# Shaping a minibinder for a PilZ domain-containing protein

The starting design is a 78-residue minibinder that sits against the strands and an adjoining loop of a PilZ domain-containing protein from Rhodanobacteraceae. All structures and binding outcomes here are computed predictions, not measurements.

Target sequence: MIRDAEQRRAPRKRATAPIAVKNWFTEQEIGQLGNLSATGVMLLLKSQPRDGAVYQVVFTLHDAHHRQHRVEIGIQEQWHEPAASNGQFWAGYRIVAASEDDVRAIDEWIGPPAD

Starting design: MRTFRFDDTEVRVIRDPDLPPNQVRVIVDKDFGDEIARAVHVVKASRADKVVERIKAKAGRIKRLLAIEGEVFNDDAQ

Predicted structure:
């Protein structure tokens, strides 16, 4: 009863500084990064998301060594709910396309090596 | 309607009567051989050329995804 799918899921890291997430085609900001895992992205959006929408997005992560990593990934909406601020929404997305470089950059941002 | 074709990618810029007159629909079709990825965006007409130039420059970075969507674009200060 203890072990559940949660023990096997990729860890999520919450963004503690503003990270703009933009539409790759238009470069217009979609929203801000809420959290990120190897398999999922949560965004704070400025407008109601479309159910099941597939986006290609781009954002920049800064690693612990002050290097910038531009991440370009495909994501698909799984759920959304109203946020506390009027007109804003939390939306959860599954990562459905990512290069090896994208995955590496995400992994380095989420989980720096622990001693 | 304006059509731009380069390599395996086609971009159509379409005036749509259902859209405000300062907006256009940009449809991007990329042929991967076994499937075609389509991205559909609504953008300001004044930005359409920049969007086409960006796609022309970076079409190799378009992901293999079906039915890529863009949000309906308004000014930030709509």
């Amino acid at each position: 009863m203890i072990r559940d799918a949660e023990q096997r899921r990729a860890p999520r890291k919450r963004a503690t500084a503003p990270i703009a997430v933009k539409n790759w085609f238009t470069e217009q900001e979609i929203g801000q990064l809420g959290n990120l895992s190897a398999t999922g992205v949560m965004l704070l959006l400025k407008s109601q998301p479309r159910d099941g929408a597939v986006y290609q997005v781009v954002f920049t992560l800064h690693d612990a060594h002050h290097r910038q990593h531009r991440v370009e990934i495909g994501i698909q909406e799984q759920w959304h709910e109203p946020a506390a601020s009027n007109g804003q929404f939390w939306a959860g997305y599954r990562i459905v396309a990512a290069s090896e470089d994208d995955v590496r950059a995400i992994d380095e941002w989420i989980g720096p090596p622990a001693d | 309607m304006r059509t731009f074709r380069f390599d395996d990618t086609e971009v159509r810029v379409i005036r749509d009567p259902d859209l405000p007159p300062n907006q256009v629909r940009v449809i991007v079709d990329k042929d991967f051989g076994d499937e075609i990825a389509r991205a559909v965006h609504v953008v300001k007409a004044s930005r359409a050329d920049k969007v086409v130039e960006r796609i022309k420059a970076k079409a190799g970075r378009i992901k293999r995804l079906l039915a890529i969507e863009g949000e309906v674009f308004n000014d930030d200060a709509q």

Target residues are always marked as such; all others are the binder's. Ala39, His41, Lys58 and Ile62 gather around the loop bearing target Trp24 and Phe25, while Leu65 rests on target Val54, Gly74, Val96 and Ala97. Arg54, Arg61, Lys63 and Glu69 form salt bridges with target Glu27, Glu72, Asp102 and Arg50, respectively.

## 1. What happens with His41 to Lys, Gly60 to Lys and Glu69 to Tyr?

Result: This variant is a much poorer predicted binder than the start. His41 had hydrogen-bonded to target Asn23, and Glu69 had paired with target Arg50. Losing these may matter, but the variant cannot be placed reliably.

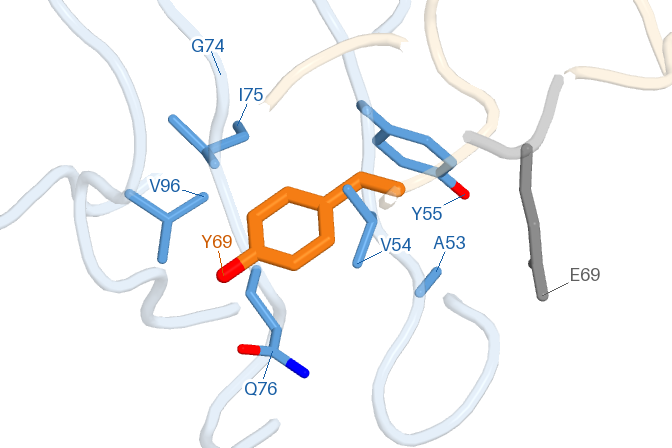
Glu69 to Tyr on the earlier pose, with the old side chain gray, the new orange, and target residues including Val54 and Val96 blue. Dashes in these pictures mark polar contacts in a single prediction; the text counts only contacts that most of the models share.

## 2. What about Arg54 to Ser, Lys58 to Ser and Phe73 to Thr?

Result: They make a poorer predicted binder, with an uncertain pose. Arg54 and Lys58 had lain against target Trp24, and Phe73 against target Gln28. The shorter replacements probably cover less of this loop.

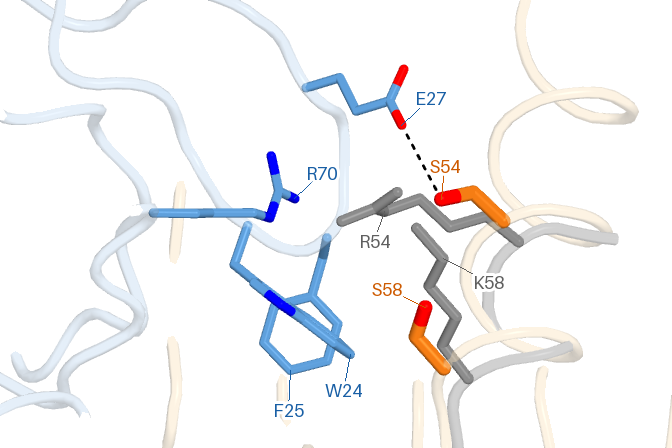
Arg54 to Ser and Lys58 to Ser beside target Trp24 and Glu27.

## 3. How do Lys63 to Pro, Glu69 to Tyr and Asn74 to Val fare?

Result: The variant is a poorer predicted binder. In a shifted pose, Pro63, Tyr69 and Val74 meet target Gln56, Val54 and Tyr55, respectively. That packing apparently fails to repay the lost hydrogen bonds and the salt bridges to target Asp102 and Arg50.

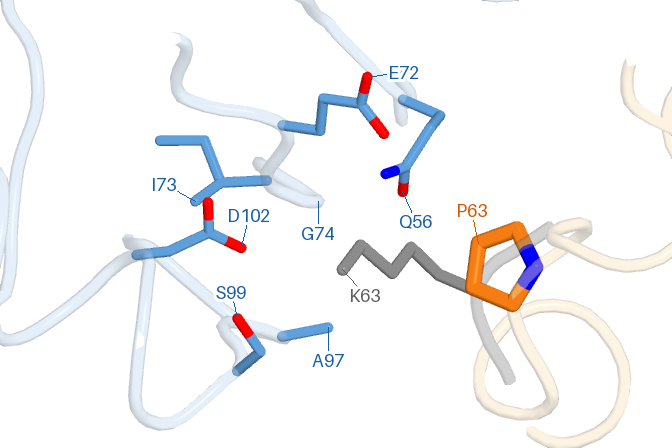
Lys63 to Pro near target Gln56 and Asp102.

## 4. What follows from Ile62 to Val, Lys63 to Ser and Leu65 to Pro?

Result: A much poorer predicted binder emerges, without a dependable pose. Valine may cover target Trp24 and Phe25 less fully, serine cannot keep the salt bridge, and proline may distort the binder's second helix.

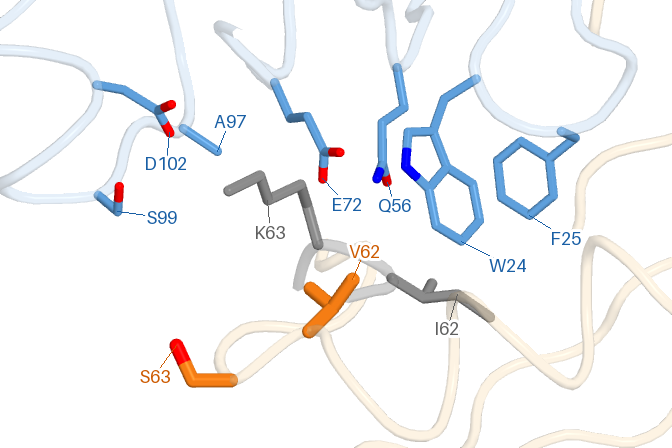
Lys63 to Ser and Ile62 to Val on the earlier pose, near target Trp24 and Gln56.

## 5. What do Arg54 to Met and Ile62 to Asn do?

Result: This is a much poorer predicted binder. Its placement is unclear, but methionine lacks the charge that paired with target Glu27, and polar asparagine probably suits the rings of target Trp24 and Phe25 less than isoleucine does.

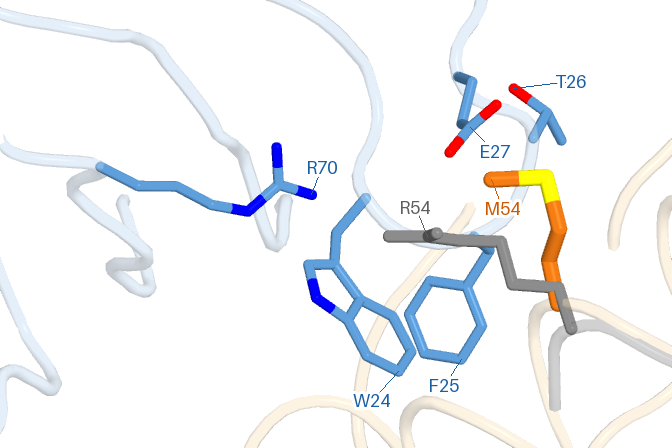
Arg54 to Met on the earlier pose, near target Trp24 and Glu27.

## 6. How about Ala39 to Val, Lys63 to Asn and Ala67 to Trp?

Result: The combination is a far poorer predicted binder. Asparagine gives up the charge facing target Asp102, and tryptophan adds bulk where Ala67 only grazed target Val54. With no trustworthy pose, the cause stays open.

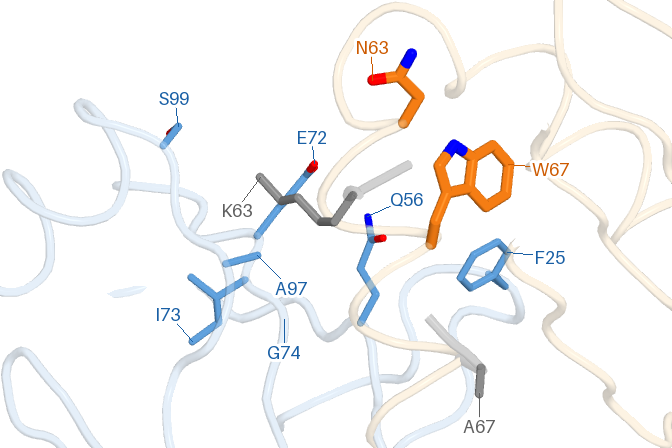
Lys63 to Asn and Ala67 to Trp on the earlier pose, near target Phe25 and Gln56.

## 7. What comes of Leu65 to Ala and Ala67 to Met?

Result: The pair gives a much poorer predicted binder, with no settled pose. Alanine probably leaves the nonpolar patch around target Val96 uncovered, although Met67 may also contribute.

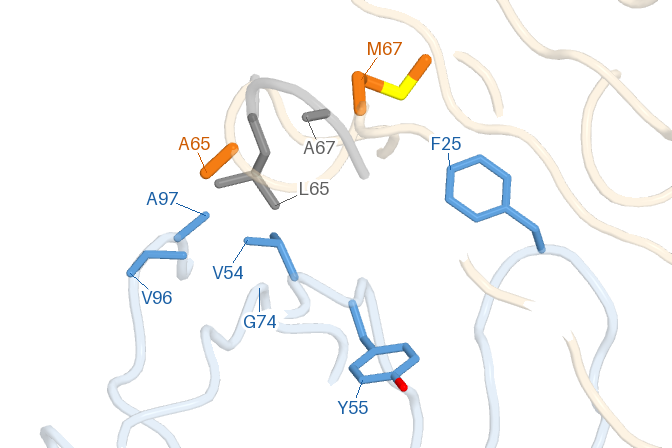
Leu65 to Ala and Ala67 to Met near target Val54 and Val96.

## 8. Where do His41 to Leu and Asn74 to Gln lead?

Result: This is a better predicted binder, and both changes carry forward. Hydrogen bonds to target Asn23 and Gln28 disappear, and Gln74 finds no lasting partner. Nonpolar Leu41 may suit target Phe25 better than histidine, though neither change is tested alone.

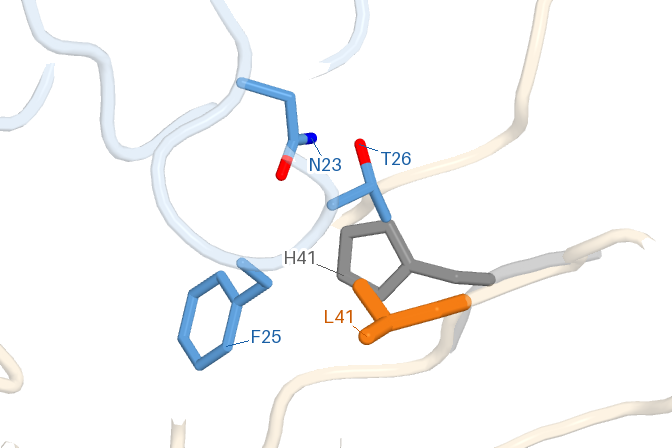
His41 to Leu beside target Asn23, Phe25 and Thr26.

## 9. What happens with Lys63 to Leu, Leu65 to Ile and Phe73 to Gly?

Result: The variant is a poorer predicted binder than the best design so far. Ile65 touches more of the nonpolar patch, but Leu63 loses the bridge to target Asp102 and a hydrogen bond to the backbone of target Glu72. Glycine may also loosen its strand.

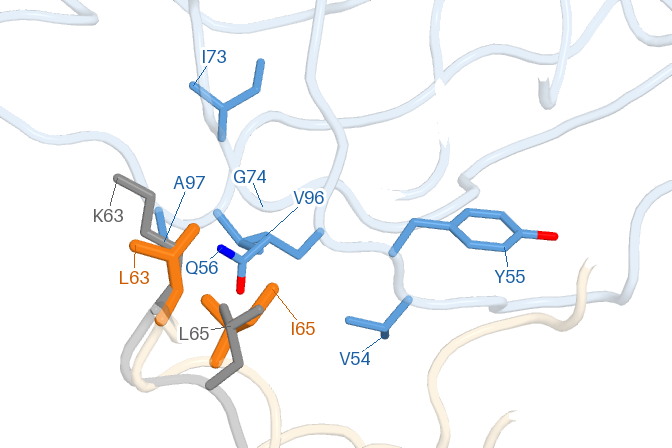
Lys63 to Leu and Leu65 to Ile near target Gln56 and Val96.

## 10. How do Ala39 to Trp and Ile68 to Phe fare?

Result: They yield a poorer predicted binder. Trp39 reaches beyond target Phe25 to target Val54, Tyr55 and Gln56, but the pose shifts. Position 68 leaves target Phe25 and Tyr55, and Glu71 loses its bridge to target Arg50. The added bulk seems to displace useful contacts.

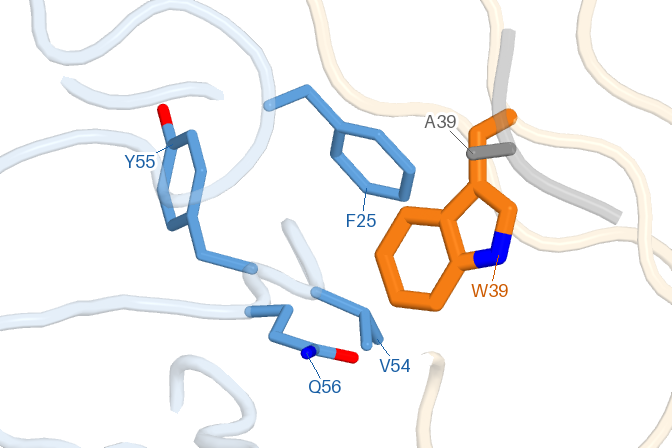
Ala39 to Trp beside target Phe25 and Tyr55.

## 11. What about Arg54 to Tyr, Ala67 to Leu and Asp76 to Ser?

Result: This is a far poorer predicted binder, with unresolved placement. Ala67 and Asp76 had only brushed the target. Plausible causes are the loss of Arg54's bridge to target Glu27 and crowding at position 67.

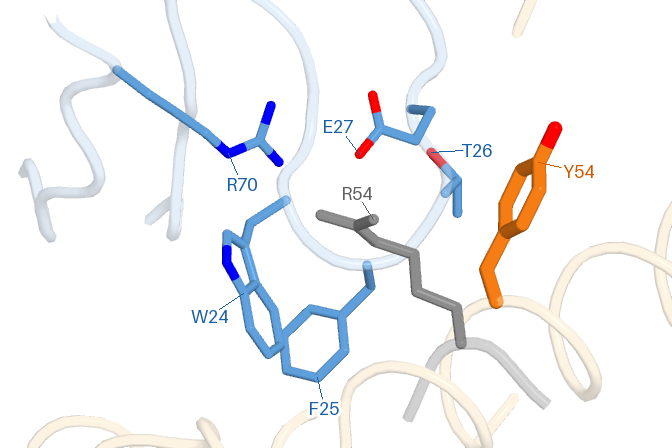
Arg54 to Tyr on the earlier pose, near target Trp24 and Glu27.

## 12. What follows from Lys50 to Glu, Leu65 to Trp and Glu69 to Tyr?

Result: A better predicted binder emerges, and all three changes carry forward. The pose shifts, with Trp65 spanning target Val54, Gln56, Gly74, Val96 and Ala97, and Tyr69 meeting target Val54 and Val96. Glu50 makes no consistent contact.

Broad aromatic packing appears to outweigh the salt bridges lost at positions 54 and 69. Tyr69 also occurs in variants 1 and 3, so its value may depend on its neighbors.

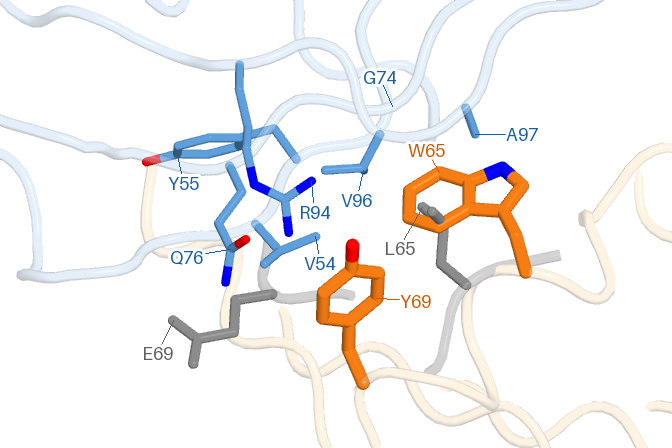
Leu65 to Trp and Glu69 to Tyr near target Val54, Gly74 and Val96.

## 13. What do Arg61 to Val, Leu66 to Phe and Ala77 to Gly do?

Result: They make a much poorer predicted binder than the best design so far. Val61 still touches target Trp24 but cannot pair with target Glu72. Positions 62 and 66 both lose target Phe25, with Phe66 meeting target Gln56 instead. Both kinds of loss probably matter.

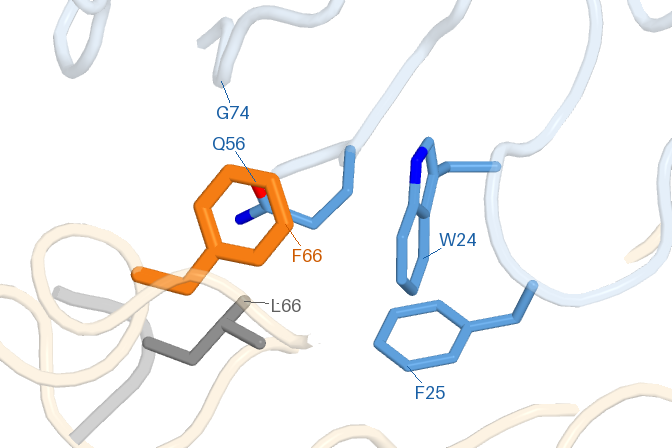
Leu66 to Phe near target Phe25 and Gln56.

## 14. What comes of Lys58 to Val and Gln74 to Phe?

Result: The variant is a far poorer predicted binder. Lys58 had bonded to target Glu27 and the backbone of target Trp24, and Gln74 to target Asn23. Their nonpolar replacements can only pack. Arg54 takes over Lys58's bonds, apparently without making up the difference.

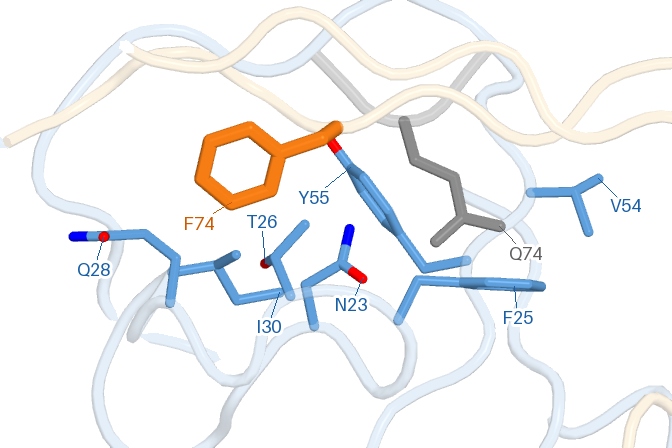
Gln74 to Phe near target Asn23 and Tyr55.

## 15. How about Arg54 to Ile, Phe73 to Tyr and Ala77 to His?

Result: This is a comparable predicted binder, and the changes are not kept. Arg54 now only rests against target Glu27, which isoleucine can also do. Positions 73 and 75 lose touch with target Arg50, at little apparent net cost.

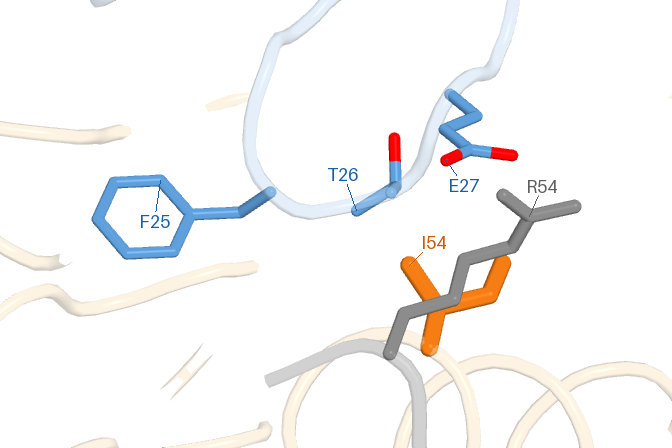
Arg54 to Ile beside target Glu27.

## 16. Where do Arg47 to Ser, Lys58 to Ser and Asp75 to Phe lead?

Result: They give a much poorer predicted binder that cannot be placed reliably. Arg47 had hydrogen-bonded to target Thr26 and Gln28, while Lys58 and Asp75 had paired with target Glu27 and Arg50. Removing these polar anchors together is the likely cause.

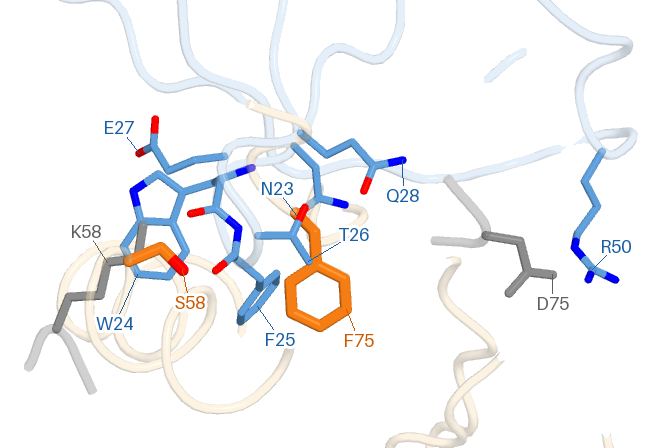
Lys58 to Ser and Asp75 to Phe on the earlier pose, near target Glu27 and Arg50.

## 17. What happens with Ala39 to Ile, Ile55 to Val and Lys63 to Pro?

Result: This is a much better predicted binder, and all three changes are kept. Ile39 offers target Phe25 a larger nonpolar surface, while position 55 still only skims it. Pro63 settles against target Gln56. Trp65 gains a hydrogen bond to that residue and contact with target Tyr55.

Unlike in variant 3, proline replaces a lysine that has already lost its salt bridge, so it probably sacrifices little and may steady the binder's loop. No single change can be credited.

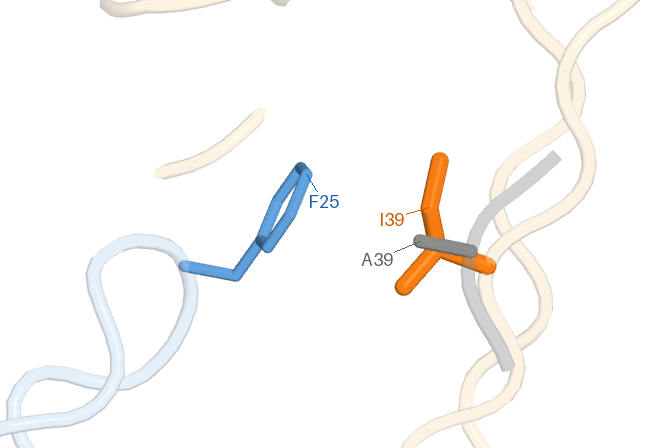
Ala39 to Ile beside target Phe25.

## What does this target want from a binder?

Variant 17 is the best overall, a far better predicted binder than the start. It carries Ile39, Leu41, Glu50, Val55, Pro63, Trp65, Tyr69 and Gln74.

Final design: MRTFRFDDTEVRVIRDPDLPPNQVRVIVDKDFGDEIARIVLVVKASRADEVVERVKAKAGRIPRWLAIYGEVFQDDAQ

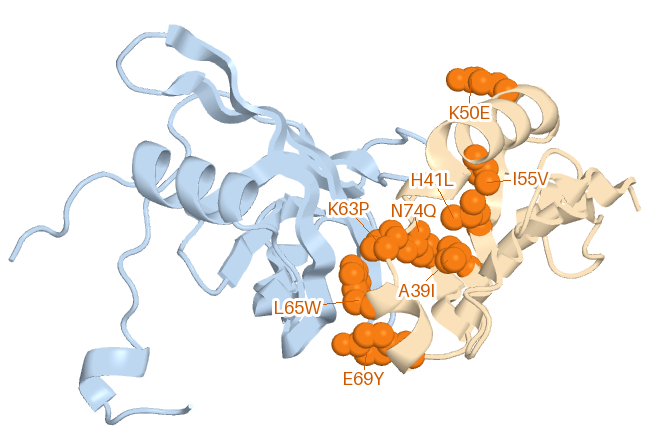
The final complex, with the target pale blue, the binder pale orange and side chains that differ from the start as orange spheres.

The predictions favor aliphatic side chains at 39, 41, 62 and 66 around target Phe25. Over the strands around target Val54, they favor Trp65 and Tyr69 together, with Pro63 once those rings are present. Around this core they favor polar partners: Arg47 for the backbone of target Thr26, Lys58 and Arg61 lying on target Trp24 and pairing with target Glu27 and Glu72, and Gln74 for target Asn23.

They disfavor short side chains at 58, 61 and 65, a smaller or polar residue at 62, added bulk at 67, and large rings at 39 and 68 together. Every variant combines changes, so each positional preference remains an inference.